A tryptophan set in a helix, with a second on a strand, was the landmark of this site on a DUF1830 domain-containing protein from Cyanophyceae. The binder was an antibody Fv, followed here through a ranked series of variants.

Target sequence: MGCNLQFKTGQIVSLECGDACLYAEVIQVVESRQICWARPLMLAVLESGKDAFDRAWEDGTLYDLREGADLLWPLNLFQAAVDVEVISLLTQLQSLDAKKKDAAMASRQLRDFVDRVWEAHPNAFK

Starting Fv: VH: QVQLVQSGAEVKKPGASVKVSCKAFGYTFTKGYMHWVRQAPGQGLEWVGWIHPAFDDTRYAQKFQGRVTMTRDTSISTAYMELSRLRSDDTAVYYCAREFLLVDTELDSWGQGTMVTVSS VL: DIQMTQSPSSVSASVGDRVTIACQASQYVGRRLNWYQQRPGKAPQLLIYAVFSLQSGVPSRFSGSGSGTDFTLTINSLQPEDFATYYCQQSSGFLSTFGGGTKLEIK

Folding the sequences together gives this model.
């Protein structure tokens, strides 16, 4: 498939790795280098034994990433979030707004997720 | 353990160029961004820019645009910063520092610094 | 450009004291705020990242707080090895800036 991944500014994208899924907003695409500047919104982490392909992400532990670090990563690591995922994400973000945040834990979870992506995609970061 | 080892001190005349090296140990060199930060004698820290070793992508502080070039050699896990058209106010210790795979985040490992002295 | 303002520029304190260092950004930076410690003659070292997360090996007497534009580093029960200069750093939009530094002097 020769389809270029053409994300728009403000579009929601996802990156699944193992039992976790990162949701992020596209800030800018650097097309000449095929790099996406993405701002994380939420990390969903499933309990052991759950299938990542189900819509079970809402059953996982959710970490609010909205005021943390950005990613400047290869475009092909991301995929467009489908409409049902975006609706669920927006609902979950509203729920997280009402809760006391553990930003230290969220930061640690993001860093662990980043390490997993690095290990799963060694050629993307050469 | 992550370690960044920089080249030795340099003395240069105004108008010359300097190229500082930073060799990485204890991690996969392409896994993190490499930043350069300088510190003039008695002054605070000043960010110069970064390079992403995997993509050879760079970003420089506006003050240094047109004078700084950051490169790397992934075969020897080494980053370089070259500053041209040196002035006396470029006299500083130049540090390399690693950022874990995120942009706009912390510098978790630092080199020992390279003193660059620019004098007539 | 985002300006980072640290205060005070220097502070003297005794072993055992509680010390607070402030950092203010000219624009909203969210949680993209880090703290570094630089001992005399040494390279800076990461102390706290993402406002309040302690780097591995950093004693629990260090803590960070704040959000948005106003941030604080607190050292409880000051120790002799805490004599150093402290810098805040923001990283937003591909660019990074440091505060002017706060020199902590032990009485």
């Amino acid at each position: 498939m020769g389809c270029n991944l053409q994300f728009k500014t403000g579009q929601i994208v996802s990156l699944e790795c193992g039992d976790a899924c990162l949701y992020a907003e596209v800030i800018q695409v650097v097309e000449s280098r095929q790099i996406c500047w993405a701002r994380p919104l939420m990390l969903a982490v499933l309990e052991s034994g759950k299938d990542a392909f189900d819509r079970a992400w809402e059953d996982g532990t959710l970490y609010d990433l909205r005021e943390g670090a950005d990613l400047l990563w290869p475009l092909n690591l991301f995929q467009a979030a489908v409409d049902v995922e975006v609706i669920s994400l927006l609902t979950q973000l509203q729920s997280l707004d009402a809760k006391k945040k553990d930003a230290a834990m969220a930061s640690r979870q993001l860093r662990d997720f980043v390490d997993r992506v690095w290990e799963a995609h060694p050629n993307a970061f050469k | 353990q992550v370690q960044l080892v920089q080249s030795g001190a340099e003395v240069k005349k105004p108008g010359a160029s300097v190229k500082v090296s930073c060799k990485a140990f204890g991690y996969t060199f392409t896994k993190g961004y490499m930043h350069w930060v300088r510190q003039a004698p008695g002054q605070g820290l000043e960010w110069v820019g970064w390079i992403h070793p995997a993509f050879d992508d760079t970003r420089y502080a506006q003050k240094f645009q047109g004078r700084v070039t950051m490169t790397r050699d992934t075969s020897i896990s080494t980053a370089y910063m070259e500053l041209s058209r040196l002035r006396s106010d470029d006299t500083a210790v130049y540090y390399c520092a690693r950022e874990f795979l995120l942009v706009d985040t912390e510098l978790d490992s630092w080199g020992q610094g390279t003193m660059v002295t620019v004098s007539s | 450009d985002i300006q980072m303002t640290q205060s005070p520029s220097s502070v003297s304190a005794s072993v055992g004291d509680r010390v607070t260092i402030a950092c203010q950004a000219s624009q909203y930076v969210g949680r993209r705020l880090n703290w570094y410690q630089q001992r005399p003659g040494k390279a800076p070292q990461l102390l706290i990242y993402a406002v309040f997360s302690l780097q591995s090996g950093v004693p629990s007497r260090f803590s960070g707080s704040g959000s948005g534009t106003d941030f604080t580093l607190t050292i409880n029960s000051l120790q002799p090895e805490d004599f150093a200069t402290y810098y805040c750093q923001q990283s937003s939009g591909f660019l990074s800036t440091f505060g002017g530094g706060t020199k902590l002097e032990i009485k």

All structures and binding outcomes were predicted in silico, not measured. Numbering is sequential along each chain; binder residues carry VH or VL, and unprefixed residues belong to the target. Each step was compared with the reference, the best design up to that point.

## Step 1: VL F52Y

The predicted effect of VL F52Y on binding was detrimental. The mutation added a hydroxyl to a CDR-L2 ring, but neither the start nor the variant could be placed reliably on the target, so contacts offered no explanation. The start remained the reference.

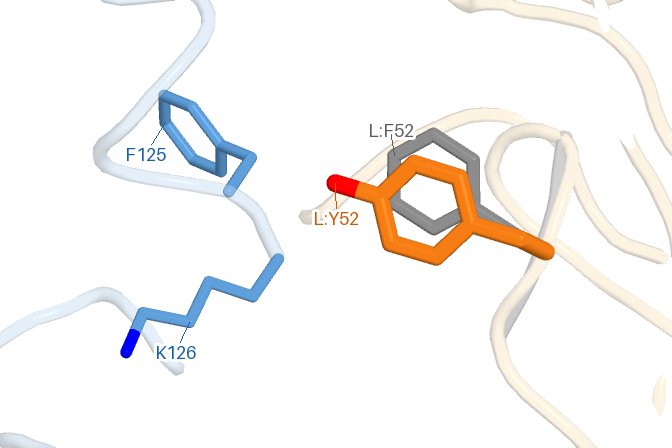
VL F52Y near target F125 and K126, with the old binder laid onto the new pose, the old side chain gray, the new one orange and target residues blue. These views use one predicted model apiece and draw its polar contacts as dashes; the text goes by what most predictions agree on, which may be fewer bonds.

## Step 2: VL Y49A

The VL Y49A variant was predicted to bind worse. It cut a framework tyrosine back to a methyl group. With the binding mode still unsettled, the cost could not be traced to a contact, and the tyrosine stayed.

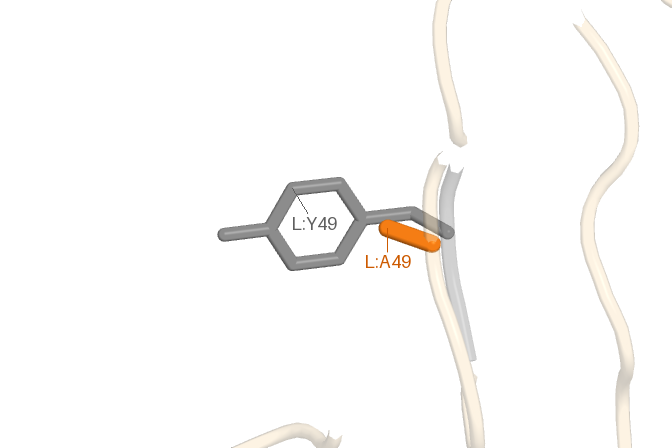
VL Y49A, with the old binder laid onto the new pose and no target residue close enough to draw.

## Step 3: VH D57Y

Next came VH D57Y, which greatly helped predicted binding. The Fv now took up a well-defined position, with this CDR-H2 tyrosine resting against V30, R33, I35 and L72. That largely nonpolar patch probably suited an aromatic ring much better than a carboxylate, which is costly to strip of water. The variant became the reference.

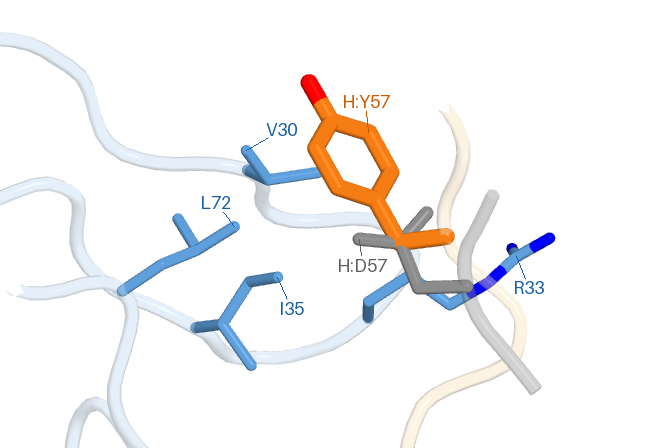
VH D57Y with target V30, R33, I35 and L72.

## Step 4: VH F55I

Once VH F55I was in the sequence, predicted affinity was lower. The CDR-H2 phenylalanine had touched I35 and P74 and made a backbone hydrogen bond to R33; isoleucine kept only I35. VH Y33 gained a hydrogen bond to the L72 backbone, but contacts elsewhere with W73, A69 and E67 fell away. The shorter, branched side chain apparently could not span the same surface, and was not kept.

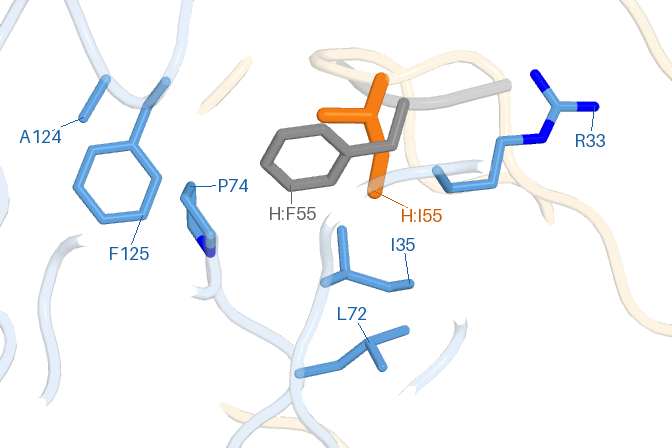
VH F55I with nearby target residues, including R33, I35 and P74.

## Step 5: VH Y57K

The computed effect of VH Y57K on binding was strongly detrimental. Without the ring against V30, R33, I35 and L72, the Fv again had no dependable placement. Both aspartate and lysine had now fared poorly here, suggesting that the patch favored a broad, uncharged side chain over either charge. Tyrosine was retained.

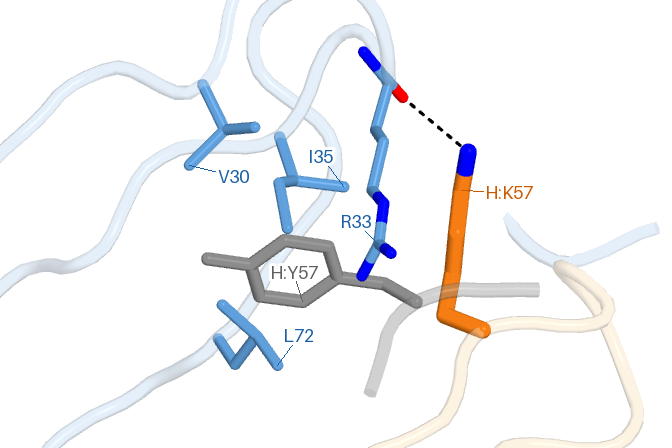
VH Y57K with target V30, R33, I35 and L72.

## Step 6: VH D104P and VL R31Y

The variant with VH D104P and VL R31Y was predicted to bind far worse. In CDR-H3, proline gave up the aspartate's salt bridge to R111 and contact with A69. In CDR-L1, tyrosine lay against E67 and A103 but lacked the earlier hydrogen bonds to the R66 and E67 backbones. Lost polar contacts or a stiffened loop could have been responsible, but neither mutation was isolated. Both were dropped.

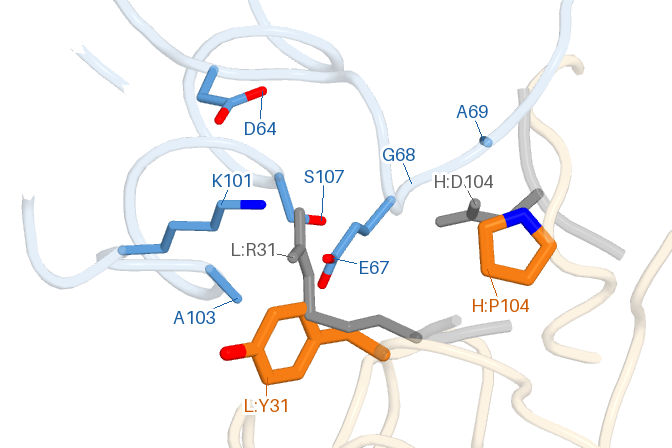
VL R31Y and VH D104P with target residues including E67, A69 and A103.

## Step 7: VH H52L

The series turned to VH H52L, which helped modelled binding. Histidine and leucine both met L72 from CDR-H2, while elsewhere VH D104 lost contact with A69. No new partner appeared, so the benefit plausibly came from a better chemical match, an aliphatic side chain replacing a polar ring against a target leucine. The mutation was carried forward.

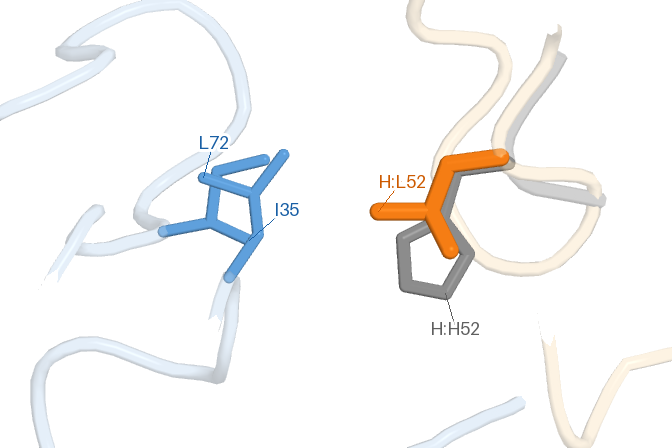
VH H52L with target I35 and L72.

## Step 8: VH V103R

With VH V103R in place, expected affinity was lower. This CDR-H3 position kept its backbone-to-backbone hydrogen bond with D70 but lost the valine's packing there, and arginine formed no salt bridge in return. VH D104 regained A69, while VL R32 stopped packing against G68. A compact side chain seemed to fit better, and valine stayed.

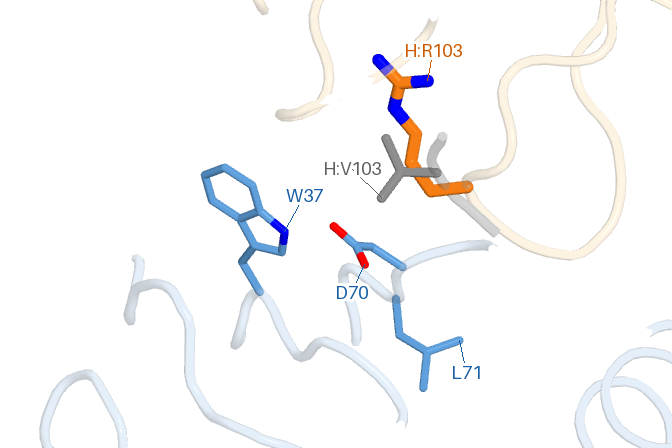
VH V103R with target W37, D70 and L71.

## Step 9: VH K31V and VH F55M

The joint effect of VH K31V and VH F55M on predicted binding was strongly detrimental. In CDR-H1, lysine had formed a salt bridge with D115 and lain against W118, whereas valine touched only F125. Methionine held I35 but lost P74, F125 and the backbone hydrogen bond to R33. Either set of losses could have mattered, and the reference was unchanged.

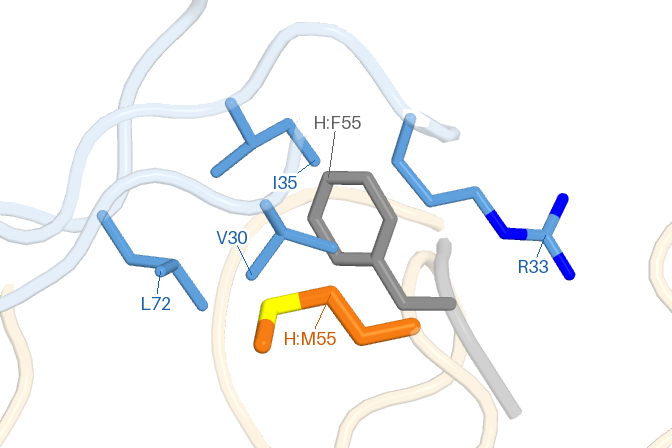
VH F55M with target V30, R33, I35 and L72, the old binder laid onto the new pose.

## Step 10: VH K31P

The VH K31P variant was modelled as binding far worse. It removed the lysine that had engaged D115 and W118, and the complex no longer had a reliable arrangement. This supported a role for the lysine, although proline may also have distorted the loop. It was not kept.

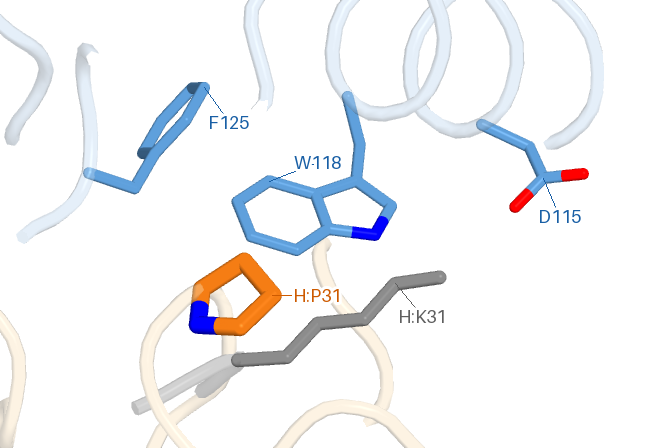
VH K31P with target D115, W118 and F125.

## Step 11: VL R31N

Then came VL R31N, which helped predicted binding. Asparagine preserved the backbone-to-backbone hydrogen bond with E67 and settled against that residue, giving up the arginine's contacts with A103 and the R66 backbone. Neighboring VL R32 also no longer sat close to R39, so reduced repulsion between positive charges may have contributed. This became the reference.

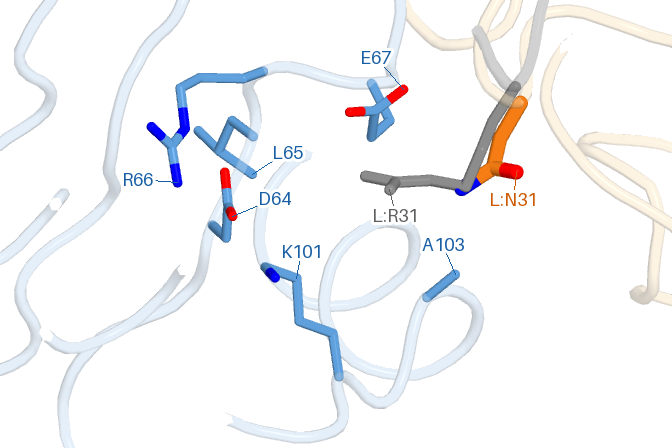
VL R31N with target residues including R66, E67 and A103.

## Step 12: VH E99S

Once VH E99S was introduced, computed affinity was about the same. Neither side chain made lasting contact with the target from this CDR-H3 position. VH F100 gained R111 and V114, VH A54 gained F125, and VL R32 lost its packing against G68. These shifts brought no clear net benefit, so the reference stood.

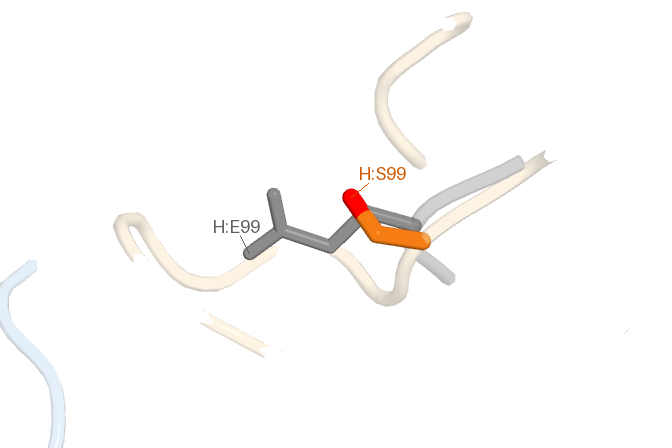
VH E99S, with no target residue close enough to draw.

## Step 13: VL R32Y

The predicted effect of VL R32Y on binding was strongly detrimental. The CDR-L1 arginine had rested against G68 and hydrogen-bonded to its backbone; tyrosine only touched A69. New contacts from VH L101 and VH L102 did not compensate. The target loop likely suited arginine's flexible reach and hydrogen-bond donors, and arginine was retained.

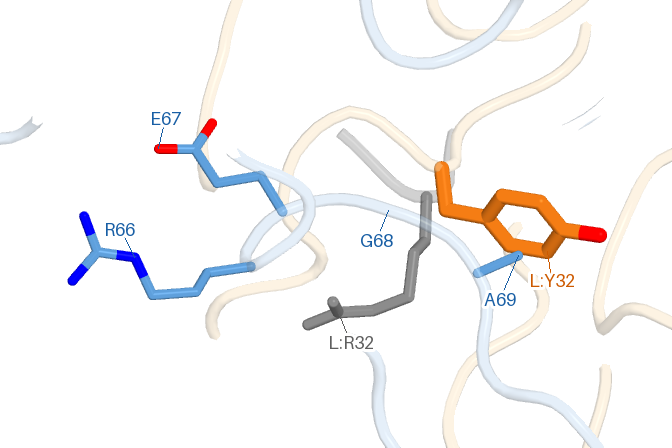
VL R32Y with target R66, E67, G68 and A69.

## Step 14: VH D56E

The VH D56E variant was expected to bind worse. Both acids made the same backbone hydrogen bond to R33 from CDR-H2, and VH Y33 gained contact with L72. The contacts did not explain the cost of the extra methylene. Aspartate stayed.

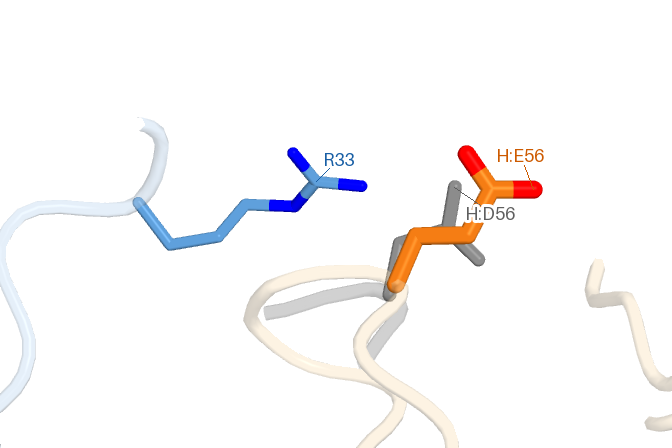
VH D56E with target R33.

## Step 15: VH L52F

VH L52F followed, and it hurt modelled binding. Phenylalanine still met L72. VH K31 gained a salt bridge to E119 and VH Y33 a hydrogen bond to the L72 backbone, but VL R32 was again near the like charge of R39. Leucine had outranked both histidine and phenylalanine, suggesting that a ring fitted this spot less well, and it was kept.

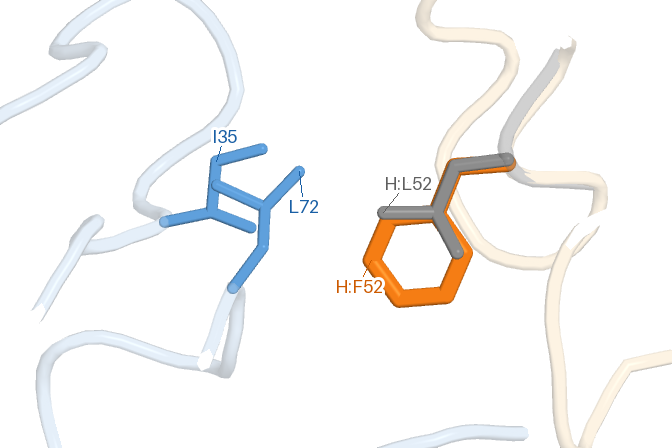
VH L52F with target I35 and L72.

## Step 16: VH E99S and VL F94G

Once VH E99S and VL F94G were both in the sequence, predicted affinity was higher. The CDR-L3 phenylalanine had covered W37 and L72, whereas glycine only grazed W37; the serine had no stable target partner. VH R59 now reached W37, VH A54 met F125 and VH F100 met R111, while VH W50 lost L72.

Since VH E99S alone had been neutral on the same reference, the gain appeared to need VL F94G, by itself or together with the serine. Removing the ring may have let VH settle differently around W37. Both mutations were kept.

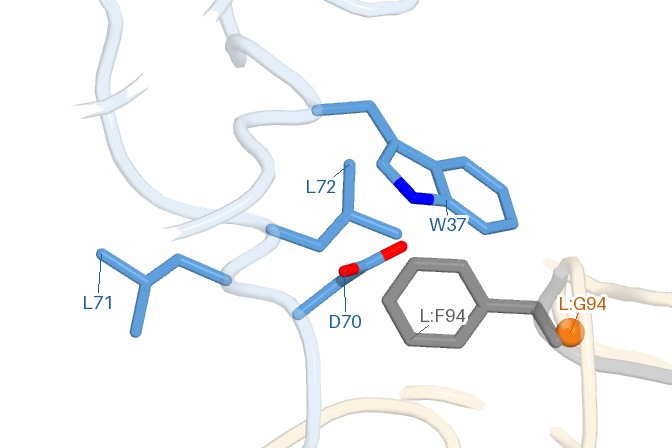
VL F94G with target W37, D70, L71 and L72.

## The resulting design

The best design overall came from step 16 and carried VH H52L, VH D57Y, VH E99S, VL R31N and VL F94G. It was predicted to bind far better than the start, through a confidently modelled interface.

Final Fv: VH: QVQLVQSGAEVKKPGASVKVSCKAFGYTFTKGYMHWVRQAPGQGLEWVGWILPAFDYTRYAQKFQGRVTMTRDTSISTAYMELSRLRSDDTAVYYCARSFLLVDTELDSWGQGTMVTVSS VL: DIQMTQSPSSVSASVGDRVTIACQASQYVGNRLNWYQQRPGKAPQLLIYAVFSLQSGVPSRFSGSGSGTDFTLTINSLQPEDFATYYCQQSSGGLSTFGGGTKLEIK

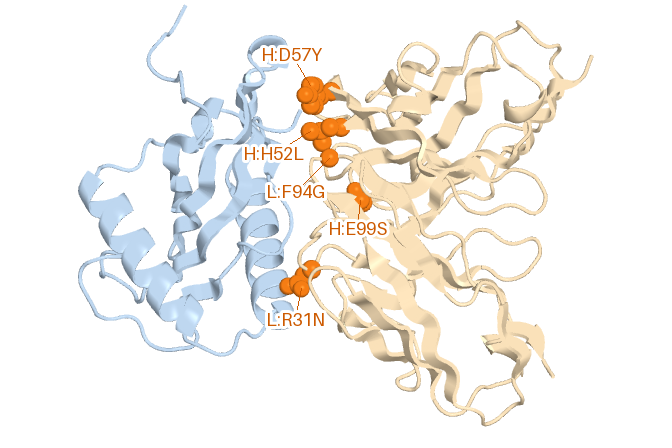
The whole final complex, with the target pale blue, the binder pale orange and side chains that differ from the start as orange spheres.

## What the predictions favored

On the target's nonpolar strand surface, the predictions favored hydrophobic side chains of particular shapes from CDR-H2: tyrosine at VH 57 over V30, I35 and L72, leucine at VH 52 against L72, and phenylalanine at VH 55 across I35, P74 and F125. Along the helix they favored lysine at VH 31, beside D115 and W118. VH F100, VH L101 and VH L102 also covered that helix, and VH E106 paired with R111, although these were never varied.

At the loop from E67 to D70, the preferred designs bonded to the target backbone through asparagine at VL 31, arginine at VL 32 and a compact valine at VH 103. Near W37, glycine at VL 94 was favored in the company of serine at VH 99.

The predictions disfavored charge at VH 57, rings at VH 52 or VL 32, isoleucine at VH 55, proline at VH 31, arginine at VH 103 and a longer acid at VH 56. Extra contacts alone were a poor guide, since several lower-ranked variants gained some; matching each side chain's size and polarity to its patch appeared to matter more.